# Reshaping a minibinder against a bacterial DUF1499 protein

The target was a bacterial DUF1499 domain-containing protein. Its site combined a greasy patch, made of loop and strand side chains, with a polar spot containing an aspartate and a serine. Nothing was measured: all structures and outcomes here were computed predictions.

Target sequence: MVAKFFAGKRPDSLGVKGNQLGGCPDSPNCVCSHLSAMDKVHSIDPISYNSSAAEAIAKIKTIVQAMPKTQIIAETDNYLYAEFTSQLMGFVDDVEFLVYDNPKVIHVRSASRLGRSDLGVNRKRIEEIRSQFNR

Starting minibinder, 83 residues: HVYSEEEARPLFQELKRDFMVLWNKLMDPNEEMSPAERRRYIAGLRGLRDFVRENREVLEKITADDEGDQLTLKVIAEALERV

The binder faced the site with its first two helices. Every replacement was in the binder, and its contact partners were on the target. Each mutant was built from, and compared with, the best design so far, called the parent.

## 1. L11Q, R40Y and Y41M

L11, on the first helix, lay against the target's Q87 and L88. On the second, R40 touched F5 and F6, and Y41 touched F6. This mutant ranked far lower and was dropped. It could not be placed reliably, perhaps because both ends of the interface had been disturbed.

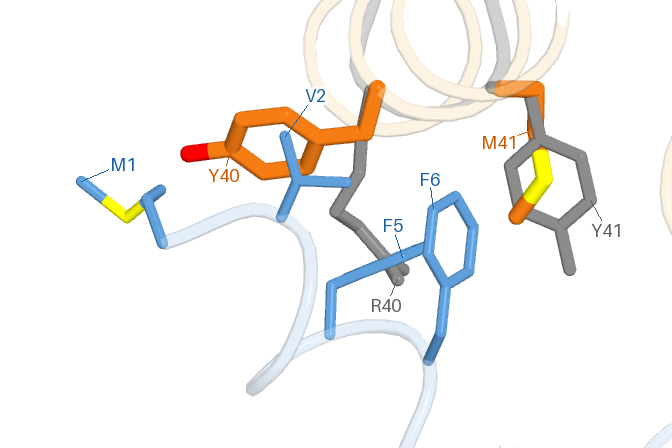
R40Y and Y41M near the target's F5 and F6, with old side chains gray, new ones orange and target residues blue. The close-ups each come from a single predicted structure, whose polar contacts are dashed; the discussion ignores those that don't recur across predictions.

## 2. Y3R and E14M

Y3, in a loop, grazed the target's Q87. E14, on the first helix, lay along S86, Q87 and L88, hydrogen-bonding to the backbone of the latter two. Computed binding went down sharply, and the parent stayed. No dependable pose emerged; methionine probably could not stand in for the carboxylate's hydrogen bonds.

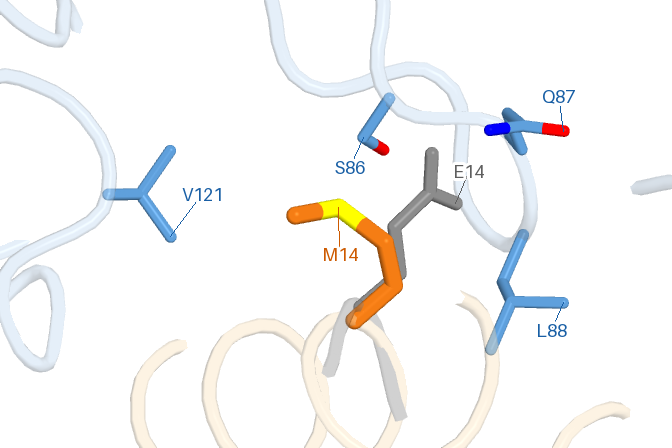
E14M beside the target's S86, Q87 and L88.

## 3. D18T and M20L

Both positions were on the first helix, D18 against the target's M89 and F91, and M20 against S117 and L119. The pair was predicted to be helpful and was carried forward. T18 kept the same partners, L20 kept only L119, and the binder's R17 lost touch with V121. These contacts did not explain the gain.

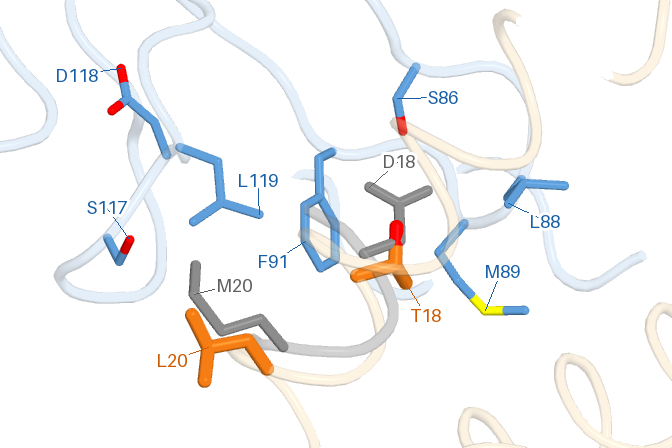
D18T and M20L with the target's M89, F91, S117 and L119.

## 4. L15I, R40L and F51R

L15, on the first helix, only brushed the target's L88, while F51, on the second, rested against it. R40 met F5 and F6. The replacements were expected to hurt badly and were discarded. The binder's position became uncertain; a charge beside greasy L88 was one plausible cause.

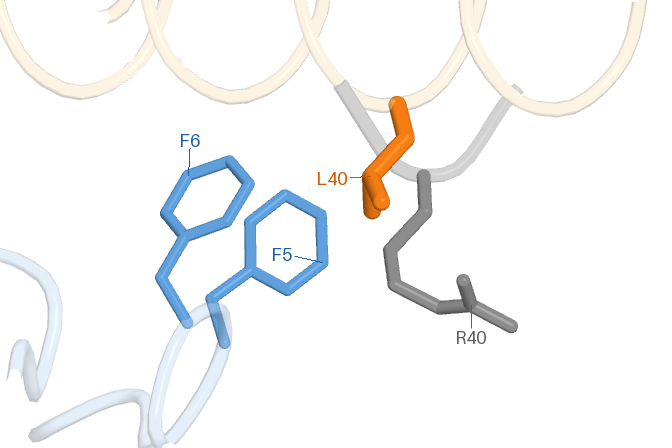
R40L next to the target's F5 and F6.

## 5. S4T, T18E and V21I

S4, in a loop, had no lasting partner. T18 touched the target's M89 and F91, and nearby V21 touched F91, L114 and G115. The mutant ranked far higher and became the parent.

E18 hydrogen-bonded to S86 and the backbone of M89 while still lying against F91. I21 kept F91 and G115, T4 remained unengaged, and the binder's R17 regained V121. Glutamate's reach probably let it find polar partners beside the greasy patch, though no replacement was tested alone.

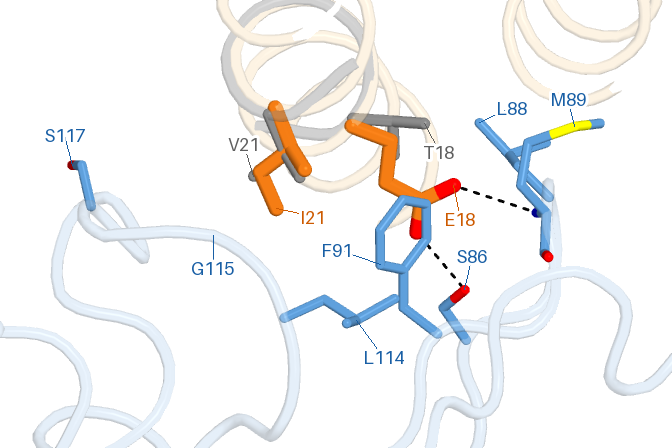
V21I and T18E among the target's S86, M89, F91, L114 and G115.

## 6. K16L, I21M and R40Y

K16, on the first helix, skimmed the target's L119, and I21 sat on F91 and G115. R40 lay against F5 and F6, now also hydrogen-bonding to the F5 backbone. The set was predicted to impair binding greatly and was not kept. L16 settled onto L119 and Y40 retained arginine's contacts, but M21 lost G115. A branched side chain may have fitted position 21 better, although that small loss hardly explained the drop.

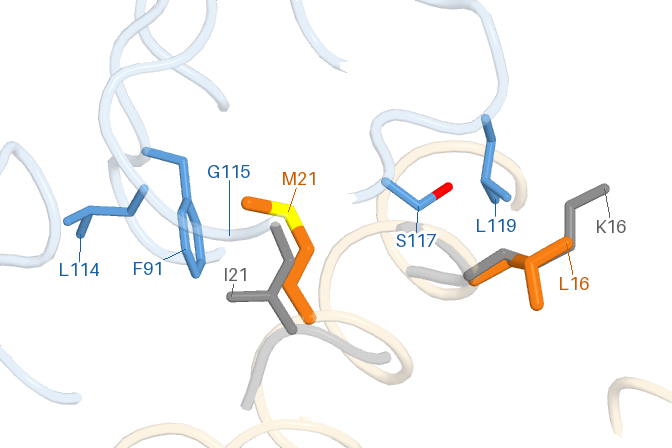
I21M and K16L near the target's F91, G115 and L119.

## 7. R17Q, L22W and R40W

R17, on the first helix, formed a salt bridge with the target's D93, hydrogen-bonded to S112 and touched D118, L119 and V121. L22 met F6 and F91, and R40 held F5 and F6. Computed binding fell steeply, leaving the parent in place. No trustworthy pose remained. Neutral glutamine could not make the salt bridge, and the tryptophans may have crowded the interface.

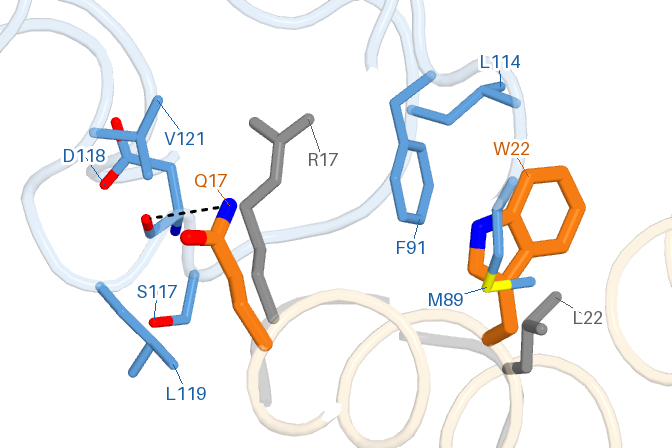
R17Q and L22W with the target's F91, D118, L119 and V121.

## 8. E18K, I21T and F51Y

E18 hydrogen-bonded to the target's S86 and M89, I21 covered F91 and G115, and F51 leaned on L88. Predicted to be very harmful, this mutant was set aside. Its placement was unresolved. Lysine could not accept glutamate's hydrogen bonds, and the new hydroxyls probably suited their nonpolar surroundings poorly.

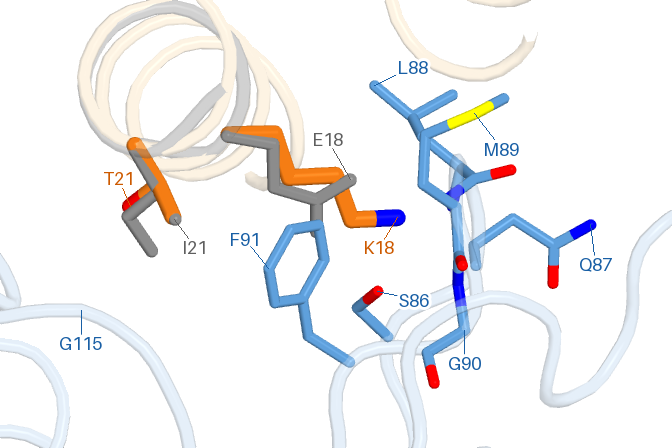
E18K and I21T, laid onto the parent's pose, near the target's S86, M89, F91 and G115.

## 9. L11R and E18Y

L11 rested on the target's Q87 and L88, while E18 engaged S86, M89 and F91. The mutant ranked well below the parent and was rejected. It had no convincing pose, possibly because a charge and a bulky ring had arrived along the same target loop.

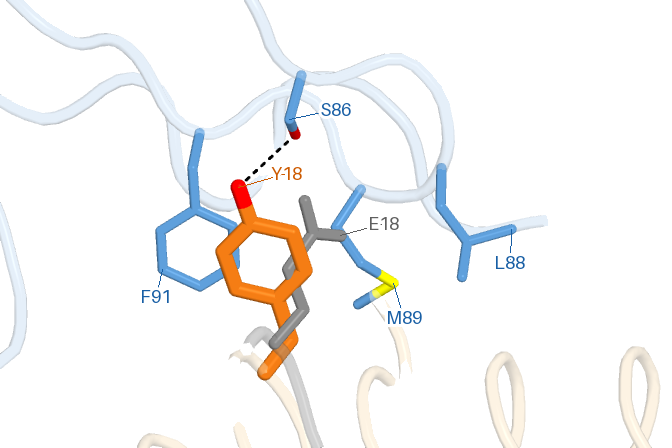
E18Y beside the target's S86, L88, M89 and F91.

## 10. L11F and R17H

L11 adjoined the target's Q87 and L88, and R17 reached D93 and S112. The pair was expected to hurt severely, so the parent stood. The complex was poorly defined. Histidine, shorter and mostly neutral, probably could not maintain the salt bridge, though phenylalanine's bulk may also have mattered.

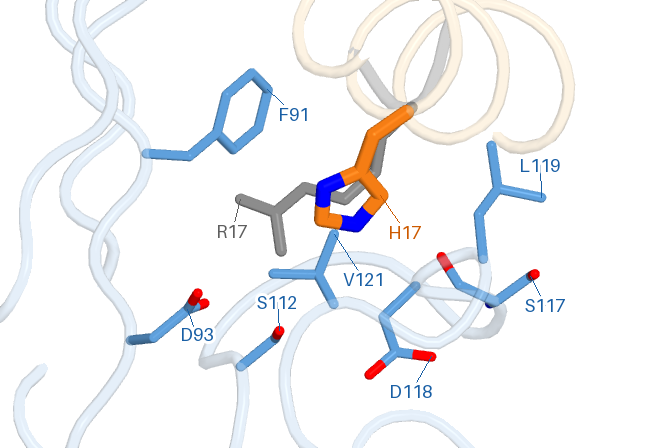
R17H facing the target's D93, S112, D118 and V121.

## 11. R17Y, E18T and R40V

R17 paired with the target's D93, E18 bonded to S86 and M89, and R40 bonded to the F5 backbone. Computed binding went far down, and nothing was retained. No clear pose was found. Threonine at 18 had been accommodated earlier, which cast more suspicion on the loss of the arginines.

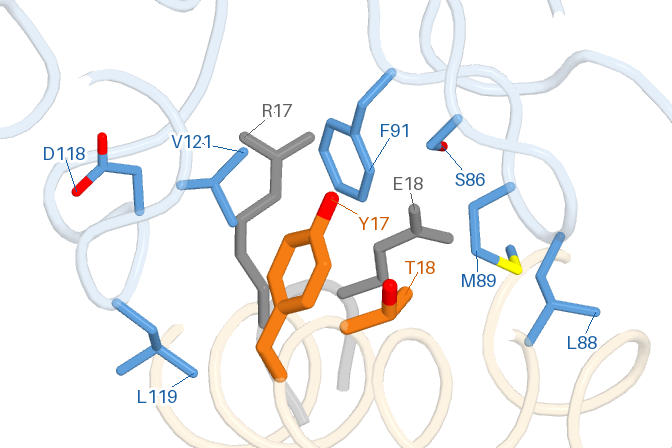
R17Y and E18T near the target's S86, M89, F91 and D118.

## 12. L11I, A43E and G47A

L11 touched the target's Q87 and L88. On the second helix, A43 and G47 made only glancing contact with F5 and M89, respectively. These replacements were predicted to be strongly harmful and were abandoned. Yet I11 kept leucine's partners, A47 and the binder's E18 both packed against M89, and E43 had no stable partner. The contacts offered no clear explanation.

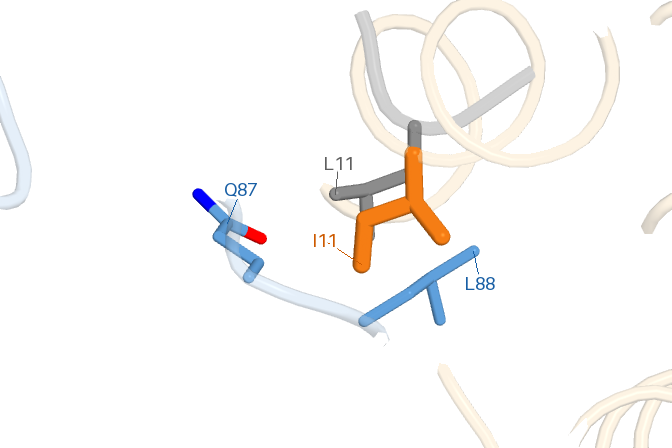
L11I against the target's Q87 and L88.

## 13. L11I, E18W and A43L

L11 met the target's Q87 and L88, E18 bonded to S86 and M89, and A43 lay just within reach of F5. The mutant ranked much lower and went no further. It could not be positioned with confidence. Tryptophan likely sacrificed the hydrogen bonds at 18 while demanding more room.

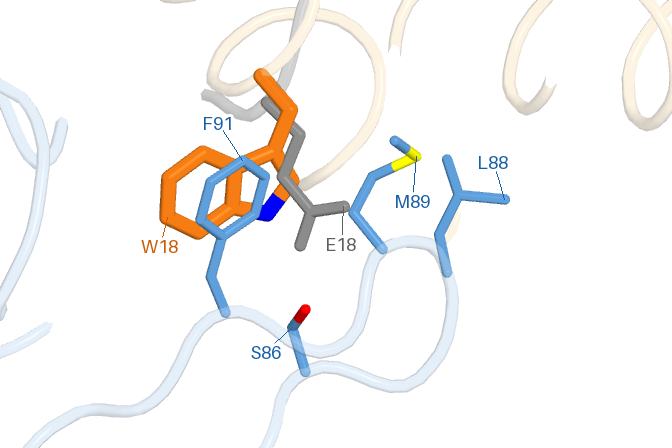
E18W among the target's S86, L88, M89 and F91.

## 14. L11H and E18D

L11 lay on the target's Q87 and L88, and E18 extended to S86 and the M89 backbone. The pair was predicted to impair binding substantially, and the parent remained. No reliable pose resulted. Aspartate may have been too short for those hydrogen bonds, but the starting design had docked with it, so histidine was also suspect.

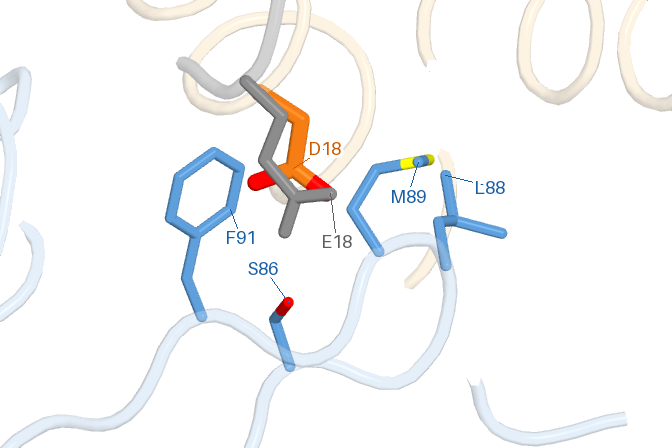
E18D near the target's S86, M89 and F91.

## 15. L11I and L22A

L11 contacted the target's Q87 and L88, while L22 spanned F6 and F91. Computed binding dropped heavily, and the mutant was discarded. I11 kept its partners, but A22 touched only M89. The binder's E14 let go of L88, which L15 and E18 picked up, and R40 lost its hydrogen bond to F5. Shrinking residue 22 may have left a gap between the aromatic rings and shifted the binder.

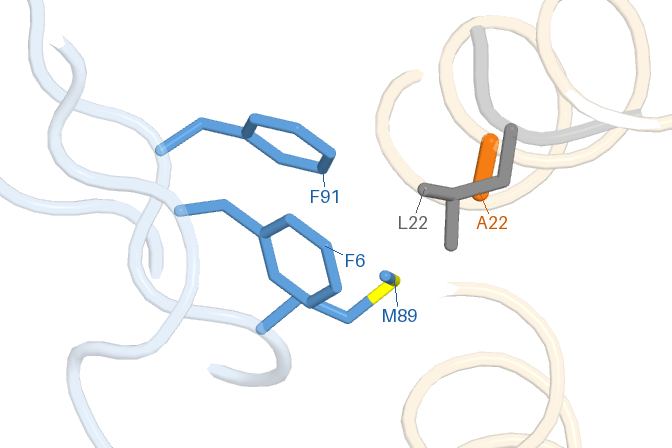
L22A with the target's F6, M89 and F91.

## 16. L11E and E14T

Both residues lay against the target's Q87 and L88, with E14 bonding to their backbone. The replacements were expected to hurt a great deal and were not adopted. The pose was uncertain. Threonine probably fell short of the backbone, while glutamate at 11 brought charge to a greasy contact.

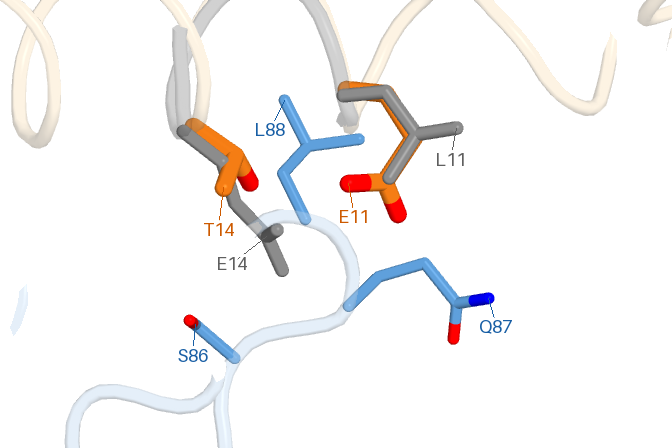
E14T and L11E alongside the target's S86, Q87 and L88.

## 17. L11H, R40I and Y41K

L11 touched the target's Q87 and L88, R40 held F5 and F6, and Y41 rested on F6. This mutant ranked far below the parent, which was kept. No credible placement emerged. Isoleucine offered no side-chain hydrogen bond, and lysine probably covered F6 less well than tyrosine.

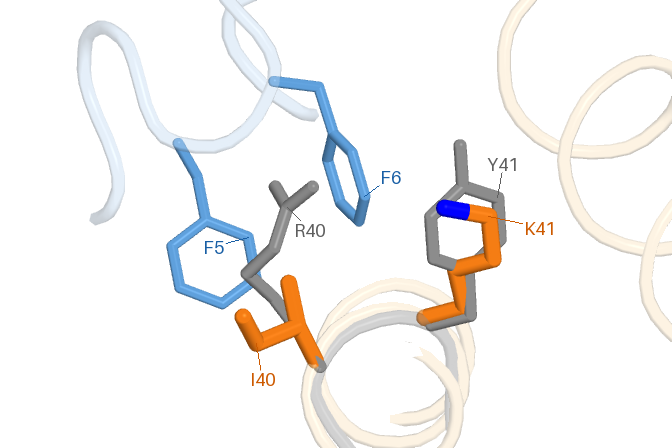
R40I and Y41K, laid onto the parent's pose, beside the target's F5 and F6.

## What this target wanted

The best design was mutant 5, carrying S4T, D18E, M20L and V21I relative to the start. It ranked far higher than the starting design, with a confidently predicted interface.

Final sequence: HVYTEEEARPLFQELKREFLILWNKLMDPNEEMSPAERRRYIAGLRGLRDFVRENREVLEKITADDEGDQLTLKVIAEALERV

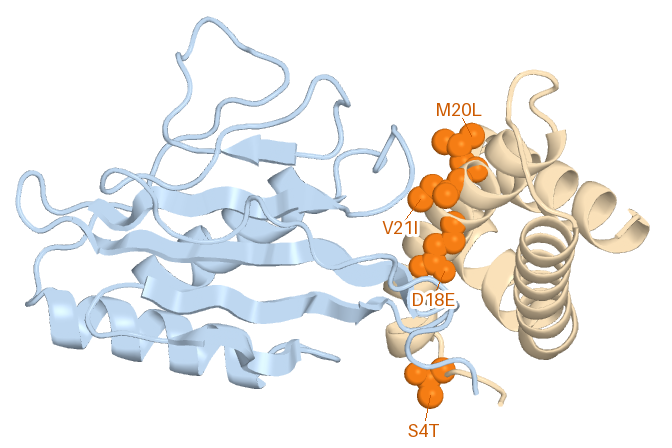
The whole final complex, with the target pale blue, the binder pale orange and side chains differing from the start as orange spheres.

The predictions favored long, charged side chains at the binder's polar anchors: E14 for the target's Q87 and L88 backbone, R17 for D93 and S112, and E18 for S86 and the M89 backbone. R40 bonded to the F5 backbone, and Y3 to Q87.

Around these, they favored nonpolar packing: binder L11, L48 and F51 on the target's L88, L20 on L119, I21 on F91 and G115, L22 between F6 and F91, and Y41 on F6.

Because replacements always came in groups, individual preferences remained inferences. The predictions argued against shortening or neutralizing the anchors, putting bulky rings at 18, shrinking 22 or adding charge beside the target's L88. Every mutant that replaced the binder's L11 ranked far lower, even with isoleucine, so keeping a residue's contact partners was no guarantee of keeping predicted binding.